# Substitutions in an antibody Fv against Dyella Pathogenicity locus

Our target is the Pathogenicity locus protein from Dyella: MEQFSDWERGCLLDVPGIGLAVVSRLEQIGICTLDQLADAEVDDVLLQISTLLGAACWRTSPQARVAVMLAVALARHSAPLASSR

We start from this Fv, numbered sequentially along each chain: VH: DVQLQESGPSLVKPSQTLSLTCSVTGDSVSSGFWSWIRKFPGNRLEYMGYVFVEGITVYNPSLKSRISITRDTSKNQYYLDLNSVTTEDTATYYCANGSNSYWGQGTLVTVSA VL: DIVLTQSPATLSVTPGNSVSLSCRASQSVFTQLHWYQQKSHESPRLLIKAASSLASGIPSRFSGSGSGTDFTLSINSVETEDFGMYFCQQSDENPSTFGGGTKLEIK

This is the structural model for those sequences.
């Protein structure tokens, strides 16, 4: 299973409210770069993770929504889209 | 080096709005996140919230109805507004950068009739 | 909210001796636990980031360990400049929270 790089993981975890569990869940649904995360929609991510976990209550957690919103915002603000393609 | 400096009134009356400014040099408030933290008498620290990219704000739920954190990128400043204060809001207020590696000097705000 | 309980509340030590300060979280915060020092009349200073990573400019006599719910700040050979308050902070979940602090004082 692919993971965020050490630098990307550090960027995410530096934001208060984004925890390691959320970062791990992003990886488990196949999001492992900030570029991928920048293309994601918050409600889609919440649905995918809650489906993976079989836990609808996770999708409705205010803490989970805040964490995913912050992660997507970080990714959209900081990702050079660019030439890496 | 990054420097942060709080400014604002030192005395606010109950029911009024506490308004503080953080002036930042050595970094841009347009990127990252910028926090307000307060220390009550008795050494209790409370993380109040922060402003983040794209106009996103994150607040301590205990303050959600009363708190507003905004920024002005042209002045390189960010602000705290706390509405409807009581004497329980008496504290030293700090601004800090996102990594909390740079803090302002702190400003004591007393809420008193 | 995640409650951080610091112990002891006050720790008296003779300079040159080593000490350990405890922070216990009410639920796992993984490694998202940070340590700060605050001396009299100063702003807090970040010592340890993410349980064990020494912050820039902090002397190597400071170290952090732990994960999950139990965390320790260790000061090897305490110096007179180390006296003051020590706080832990978790950033795993909003709202971010601080412990009640440990006062390190001269014996």
């Amino acid at each position: 299973m692919e993971q965020f790089s050490d630098w990307e993981r550090g960027c995410l975890l530096d934001v208060p409210g984004i925890g390691l569990a959320v970062v791990s869940r992003l990886e488990q649904i196949g999001i492992c770069t900030l570029d991928q995360l920048a293309d994601a929609e918050v409600d889609d991510v919440l649905l995918q993770i809650s489906t993976l976990l079989g836990a609808a209550c996770w999708r409705t957690s205010p803490q989970a929504r805040v964490a995913v919103m912050l992660a997507v915002a970080l990714a959209r603000h900081s990702a050079p889209l660019a030439s890496s393609r | 080096d990054v420097q942060l400096q709080e400014s604002g009134p030192s005395l606010v009356k109950p029911s009024q709005t506490l308004s503080l400014t953080c002036s930042v040099t050595g970094d841009s408030v347009s990127s990252g996140f910028w926090s307000w933290i307060r220390k009550f008498p008795g050494n209790r620290l409370e993380y109040m919230g922060y402003v983040f990219v794209e106009g996103i704000t994150v607040y301590n739920p205990s303050l959600k109805s009363r708190i507003s954190i905004t920024r002005d990128t042209s002045k390189n400043q960010y602000y705290l507004d706390l509405n409807s204060v009581t004497t329980e809001d008496t504290a030293t207020y700090y601004c800090a950068n996102g990594s909390n590696s740079y803090w302002g000097q702190g400003t004591l705000v007393t809420v008193s009739a | 909210d995640i409650v951080l309980t610091q112990s002891p509340a006050t720790l008296s030590v003779t300079p040159g001796n080593s000490v350990s300060l405890s922070c216990r979280a009410s639920q796992s915060v993984f490694t998202q636990l940070h340590w700060y020092q605050q001396k009299s009349h100063e702003s807090p200073r970040l010592l340890i980031k993410a349980a064990s990573s020494l912050a820039s400019g902090i002397p190597s006599r400071f170290s952090g360990s732990g994960s999950g719910t139990d965390f320790t700040l260790s000061i090897n050979s305490v110096e007179t400049e180390d006296f003051g308050m020590y706080f832990c902070q978790q950033s795993d979940e909003n709202p971010s929270t601080f412990g009640g602090g440990t006062k390190l004082e001269i014996k």

Every structure and binding effect here is computed rather than measured.

## Heavy S31T

Heavy S31, in CDR-H1, only grazes target H77. We compare threonine with the template, our best design so far, and neither is predicted to bind better. T31 makes no lasting contact, so its extra methyl seems to have nothing to do. We keep serine.

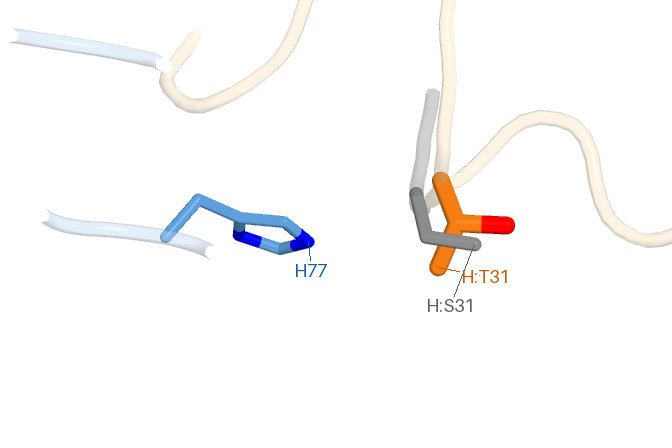
Heavy S31T beside target H77, with the old side chain gray, the new one orange and target residues blue. Dashes in these pictures mark polar contacts in a single prediction; the text counts only contacts that most of the models share.

## Light D92H

Light D92, in CDR-L3, brushes the target from G17 to L20. Predicted binding after D92H is on par with the template's. Histidine rests against target G19, and light Q32 gains hydrogen bonds to the backbone of target I18 and L20. These contacts bring no evident benefit, and aspartate stays.

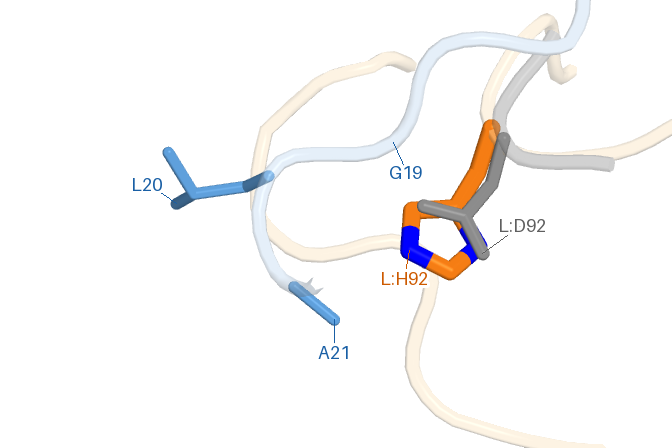
Light D92H with target G19, L20 and A21.

## Heavy F52D/V53A and light F30L

In CDR-H2, heavy F52 covers target V15, L70, A73 and L74, while heavy V53 meets A73 and H77. Light F30, in CDR-L1, lies against target L20 and A21. With all three substitutions applied, binding is predicted to be greatly reduced.

The Fv docks differently: D52 has no stable partner, A53 skims target A21 and R25, and L30 meets target R59. A charge facing a hydrophobic patch is a plausible cause, but we cannot separate the three substitutions. None is kept.

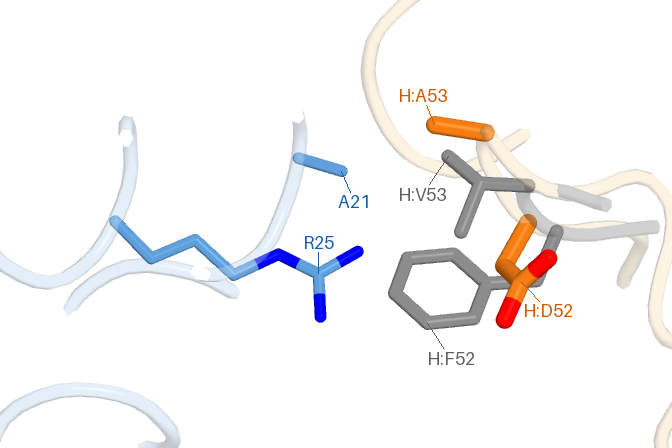
Heavy F52D/V53A with target A21 and R25, the old binder overlaid on the new pose.

## Light E93Q

Light E93, in CDR-L3, leans on target Q63. Basically, E93Q moves predicted binding nowhere. Glutamine lets go of the target, while heavy E54 picks up target H77. The charge at light 93 appears dispensable, and the template stands.

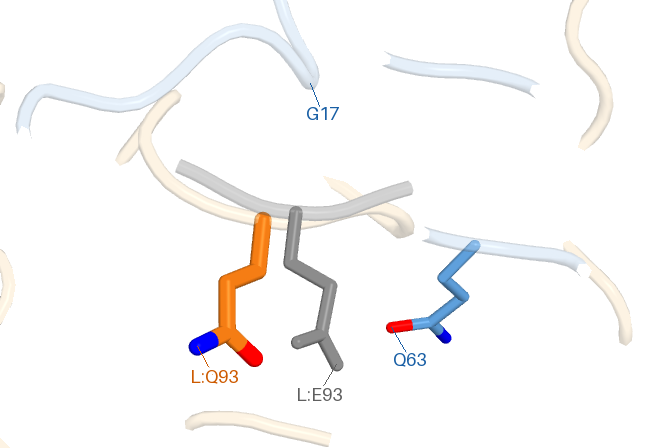
Light E93Q with target G17 and Q63.

## Heavy G98S

Heavy G98, in CDR-H3, just reaches target D14. Set against the template, the serine variant comes out ahead in predicted affinity, so we carry it forward.

Serine itself holds no target residue. Elsewhere, heavy E54 gains a hydrogen bond to target H77, and light D92 makes one, backbone to backbone, with target G19. Perhaps replacing a flexible glycine steadies the loop and adjusts how the Fv sits.

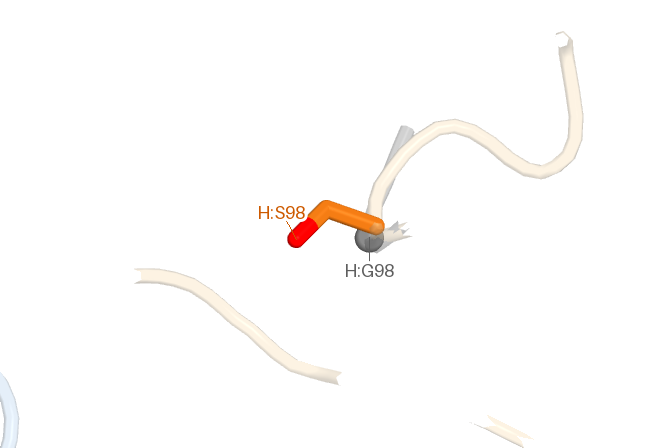
Heavy G98S, with no target residue near enough to draw.

## Light F30D

Now we put aspartate at light F30, whose ring touches target L20 and A21. Relative to the template, computed affinity is maintained. D30 keeps L20 and loses A21, and the backbone bond from light D92 to target G19 disappears. The ring seems to contribute little, and the template is unchanged.

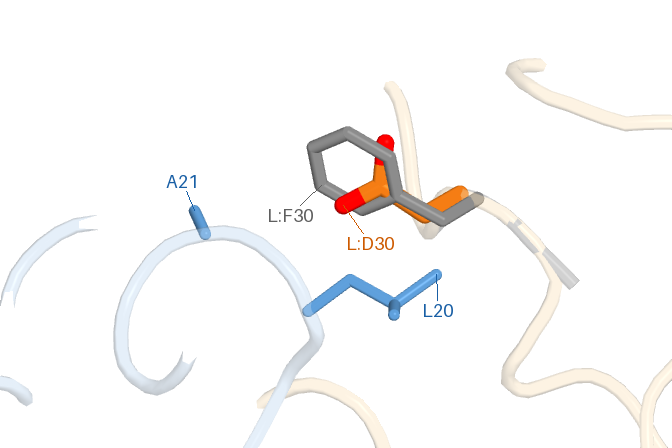
Light F30D with target L20 and A21.

## Heavy F33D and light S91L/D92T

Heavy F33, in CDR-H1, lies across target D14, V15 and P16. In CDR-L3, light S91 touches target P16 and bonds through its backbone to G17, as light D92 does to G19. Of template and variant, the better predicted binder is by far the template, which we keep.

The variant cannot be placed reliably, so we have no new contacts to read. Aspartate might repel target D14, or leucine might crowd the target's loop; we cannot assign blame.

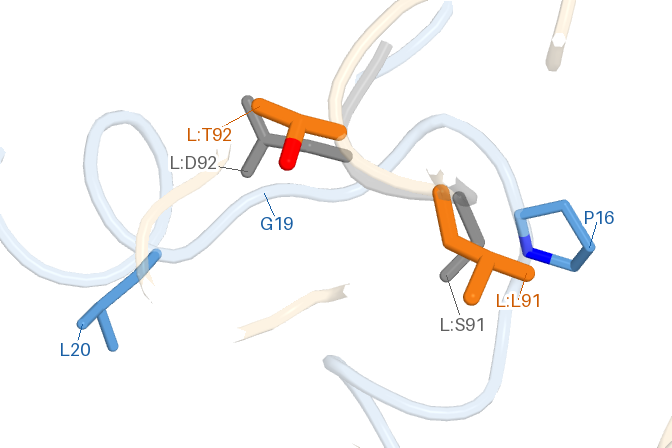
Light S91L/D92T with target P16, G19 and L20, the variant overlaid on the earlier design's pose.

## Light F30D/Q32M/N94L

Light F30 still touches target L20 and A21. Nearby, light Q32 contacts target L13 and hydrogen-bonds to its backbone, while light N94, in CDR-L3, skims target G17, Q63 and V66. Predicted binding after these substitutions is better than the template's, and all three go forward.

D30 keeps target L20, and M32 keeps target L13 without the hydrogen bond. L94 settles against target P16 and G17, with a backbone hydrogen bond to Q63. Meanwhile, heavy Y50 loses target L70, and heavy V58 loses target V66 and L70. Since F30D alone is neutral, we suspect the nonpolar packing of M32, L94 or both.

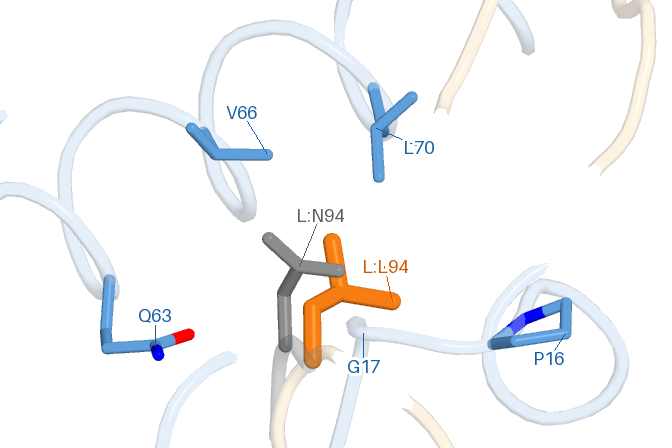
Light N94L with target P16, G17, Q63, V66 and L70.

## Heavy G32K

Heavy G32, in CDR-H1, has no regular partner on the target. With lysine there, binding is expected to be maintained. Lysine finds no partner either, which probably explains the indifference. Glycine stays.

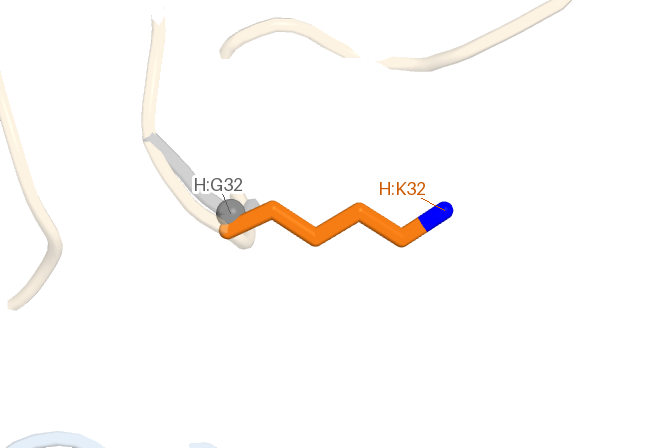
Heavy G32K, with no target residue within drawing range.

## Heavy S31H/F52M and light M32W

Heavy S31 grazes target H77, heavy F52 covers target V15, L70 and L74, and light M32 meets target L13. Together, these substitutions push predicted binding sharply downward, and we drop them.

No dependable docking emerges. Methionine may fill the hydrophobic patch less well than a flat ring, or tryptophan may be too bulky beside L13, and we cannot rule out the histidine.

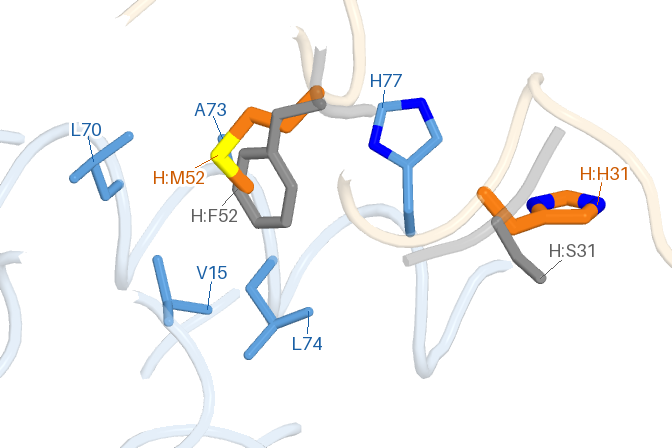
Heavy S31H/F52M with target V15, L70, A73, L74 and H77.

## Light L94E

Recall that light L94 sits against target P16 and G17, with a backbone hydrogen bond to Q63. The glutamate variant's predicted affinity comes out far behind the template's. E94 retains only P16, suggesting that a carboxylate is poorly accommodated against this proline and glycine. Leucine stays.

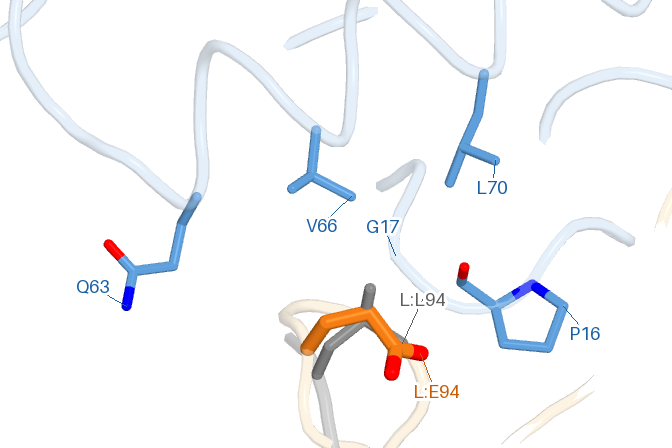
Light L94E with target P16, G17, Q63, V66 and L70.

## Heavy S98R

Heavy S98 makes no sustained contact with the target. Following S98R, modelled affinity holds at the template's level. Arginine only brushes target D14, forming no salt bridge. Heavy E54 trades its hydrogen bond to target H77 for contact with A73, and heavy I56 reaches target M69. These shifts may cancel, and we keep serine.

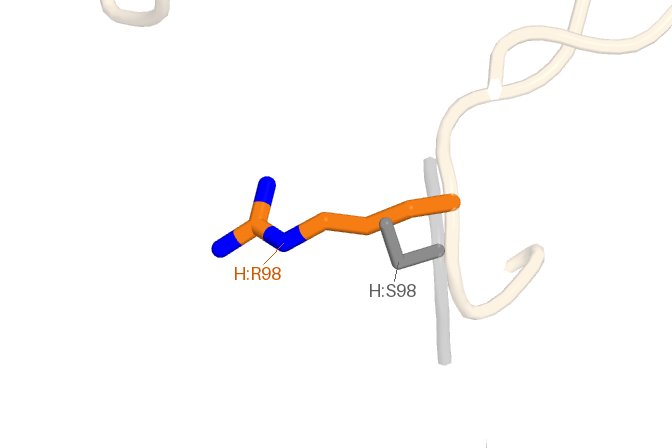
Heavy S98R, with no target residue close enough to show.

## Heavy S31Q

We return to heavy S31 and its faint contact with target H77. Between template and glutamine variant, neither is the better predicted binder. The longer side chain does lie against H77 and hydrogen-bond to it, but the cost of ordering it may offset that. Serine remains.

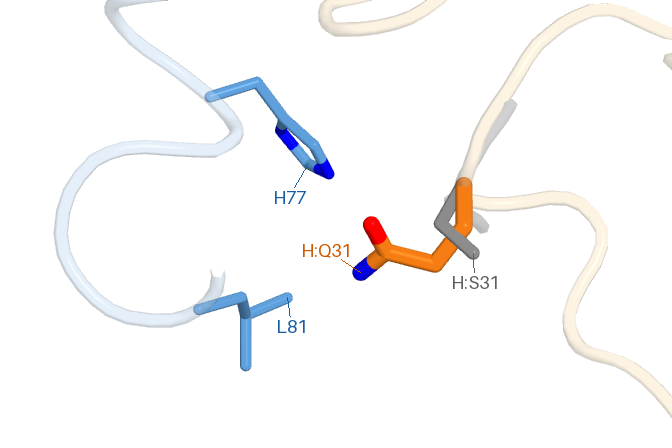
Heavy S31Q with target H77 and L81.

## Heavy F52E and light T31S/L94F

Heavy F52 covers target V15, L70 and L74. Light T31, in CDR-L1, touches target L20, and light L94 engages target P16, G17 and Q63. Predicted binding after these substitutions is far worse than the template's, so none is kept.

The variant has no trustworthy bound arrangement. As with F52D, we suspect an acid facing hydrophobic residues, although a bulky ring at light 94 or the lost methyl at light 31 could contribute.

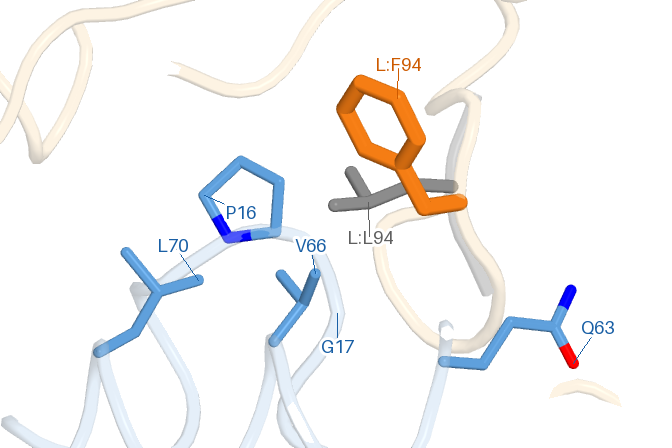
Light L94F with target P16, G17, Q63, V66 and L70.

## Heavy F33I

The ring of heavy F33 spans target D14, V15 and P16. With F33I applied, binding is predicted to be enhanced, and we adopt it. Isoleucine touches the same residues, while heavy S31 gains a hydrogen bond to target H77. The smaller, branched side chain may let CDR-H1 fit more closely.

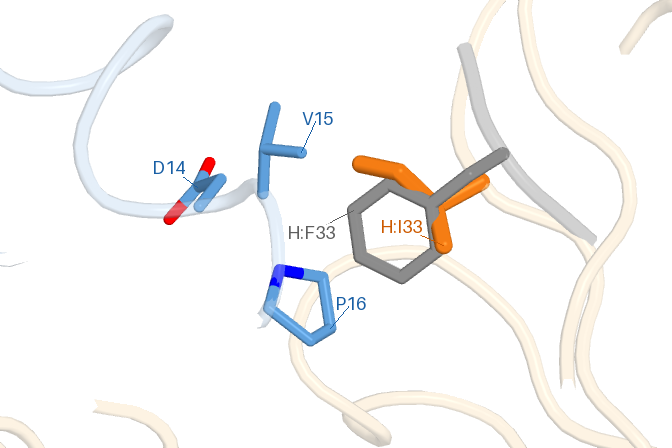
Heavy F33I with target D14, V15 and P16.

## What this target wants

Our best design carries heavy F33I/G98S and light F30D/Q32M/N94L, and is predicted to bind far better than the start, with a confidently modelled interface.

Here is its sequence: VH: DVQLQESGPSLVKPSQTLSLTCSVTGDSVSSGIWSWIRKFPGNRLEYMGYVFVEGITVYNPSLKSRISITRDTSKNQYYLDLNSVTTEDTATYYCANSSNSYWGQGTLVTVSA VL: DIVLTQSPATLSVTPGNSVSLSCRASQSVDTMLHWYQQKSHESPRLLIKAASSLASGIPSRFSGSGSGTDFTLSINSVETEDFGMYFCQQSDELPSTFGGGTKLEIK

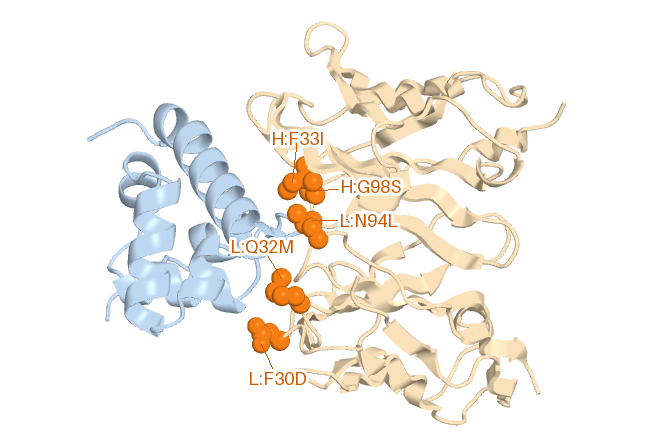
The final complex, target pale blue and binder pale orange, with side chains that differ from the start as orange spheres.

So what do the predictions favor? They favor nonpolar side chains around the target's stretch from L13 to G17. Isoleucine beats phenylalanine at heavy 33, leucine far outdoes glutamate at light 94, and methionine fits at light 32, though its own effect is never isolated. They also favor serine over glycine at heavy 98, apparently indirectly, with arginine doing about as well.

Heavy F52 covers the target's hydrophobic V15, L70 and L74, beside heavy V53. Every variant replacing that ring fares far worse, though always with other substitutions present. Polar contacts persist too, untested by substitution: heavy Y50 bonds to the backbone of target P16, and light K49, in the framework, pairs with target D14.

The predictions argue against an acid at light 94 and, less directly, at heavy 33 and 52, while tolerating one at light 30. The single substitutions at heavy 31 and 32 and light 92 and 93 change little, even when they add contacts. The modelled preference is for a close nonpolar fit around target P16, with the surrounding polar contacts preserved.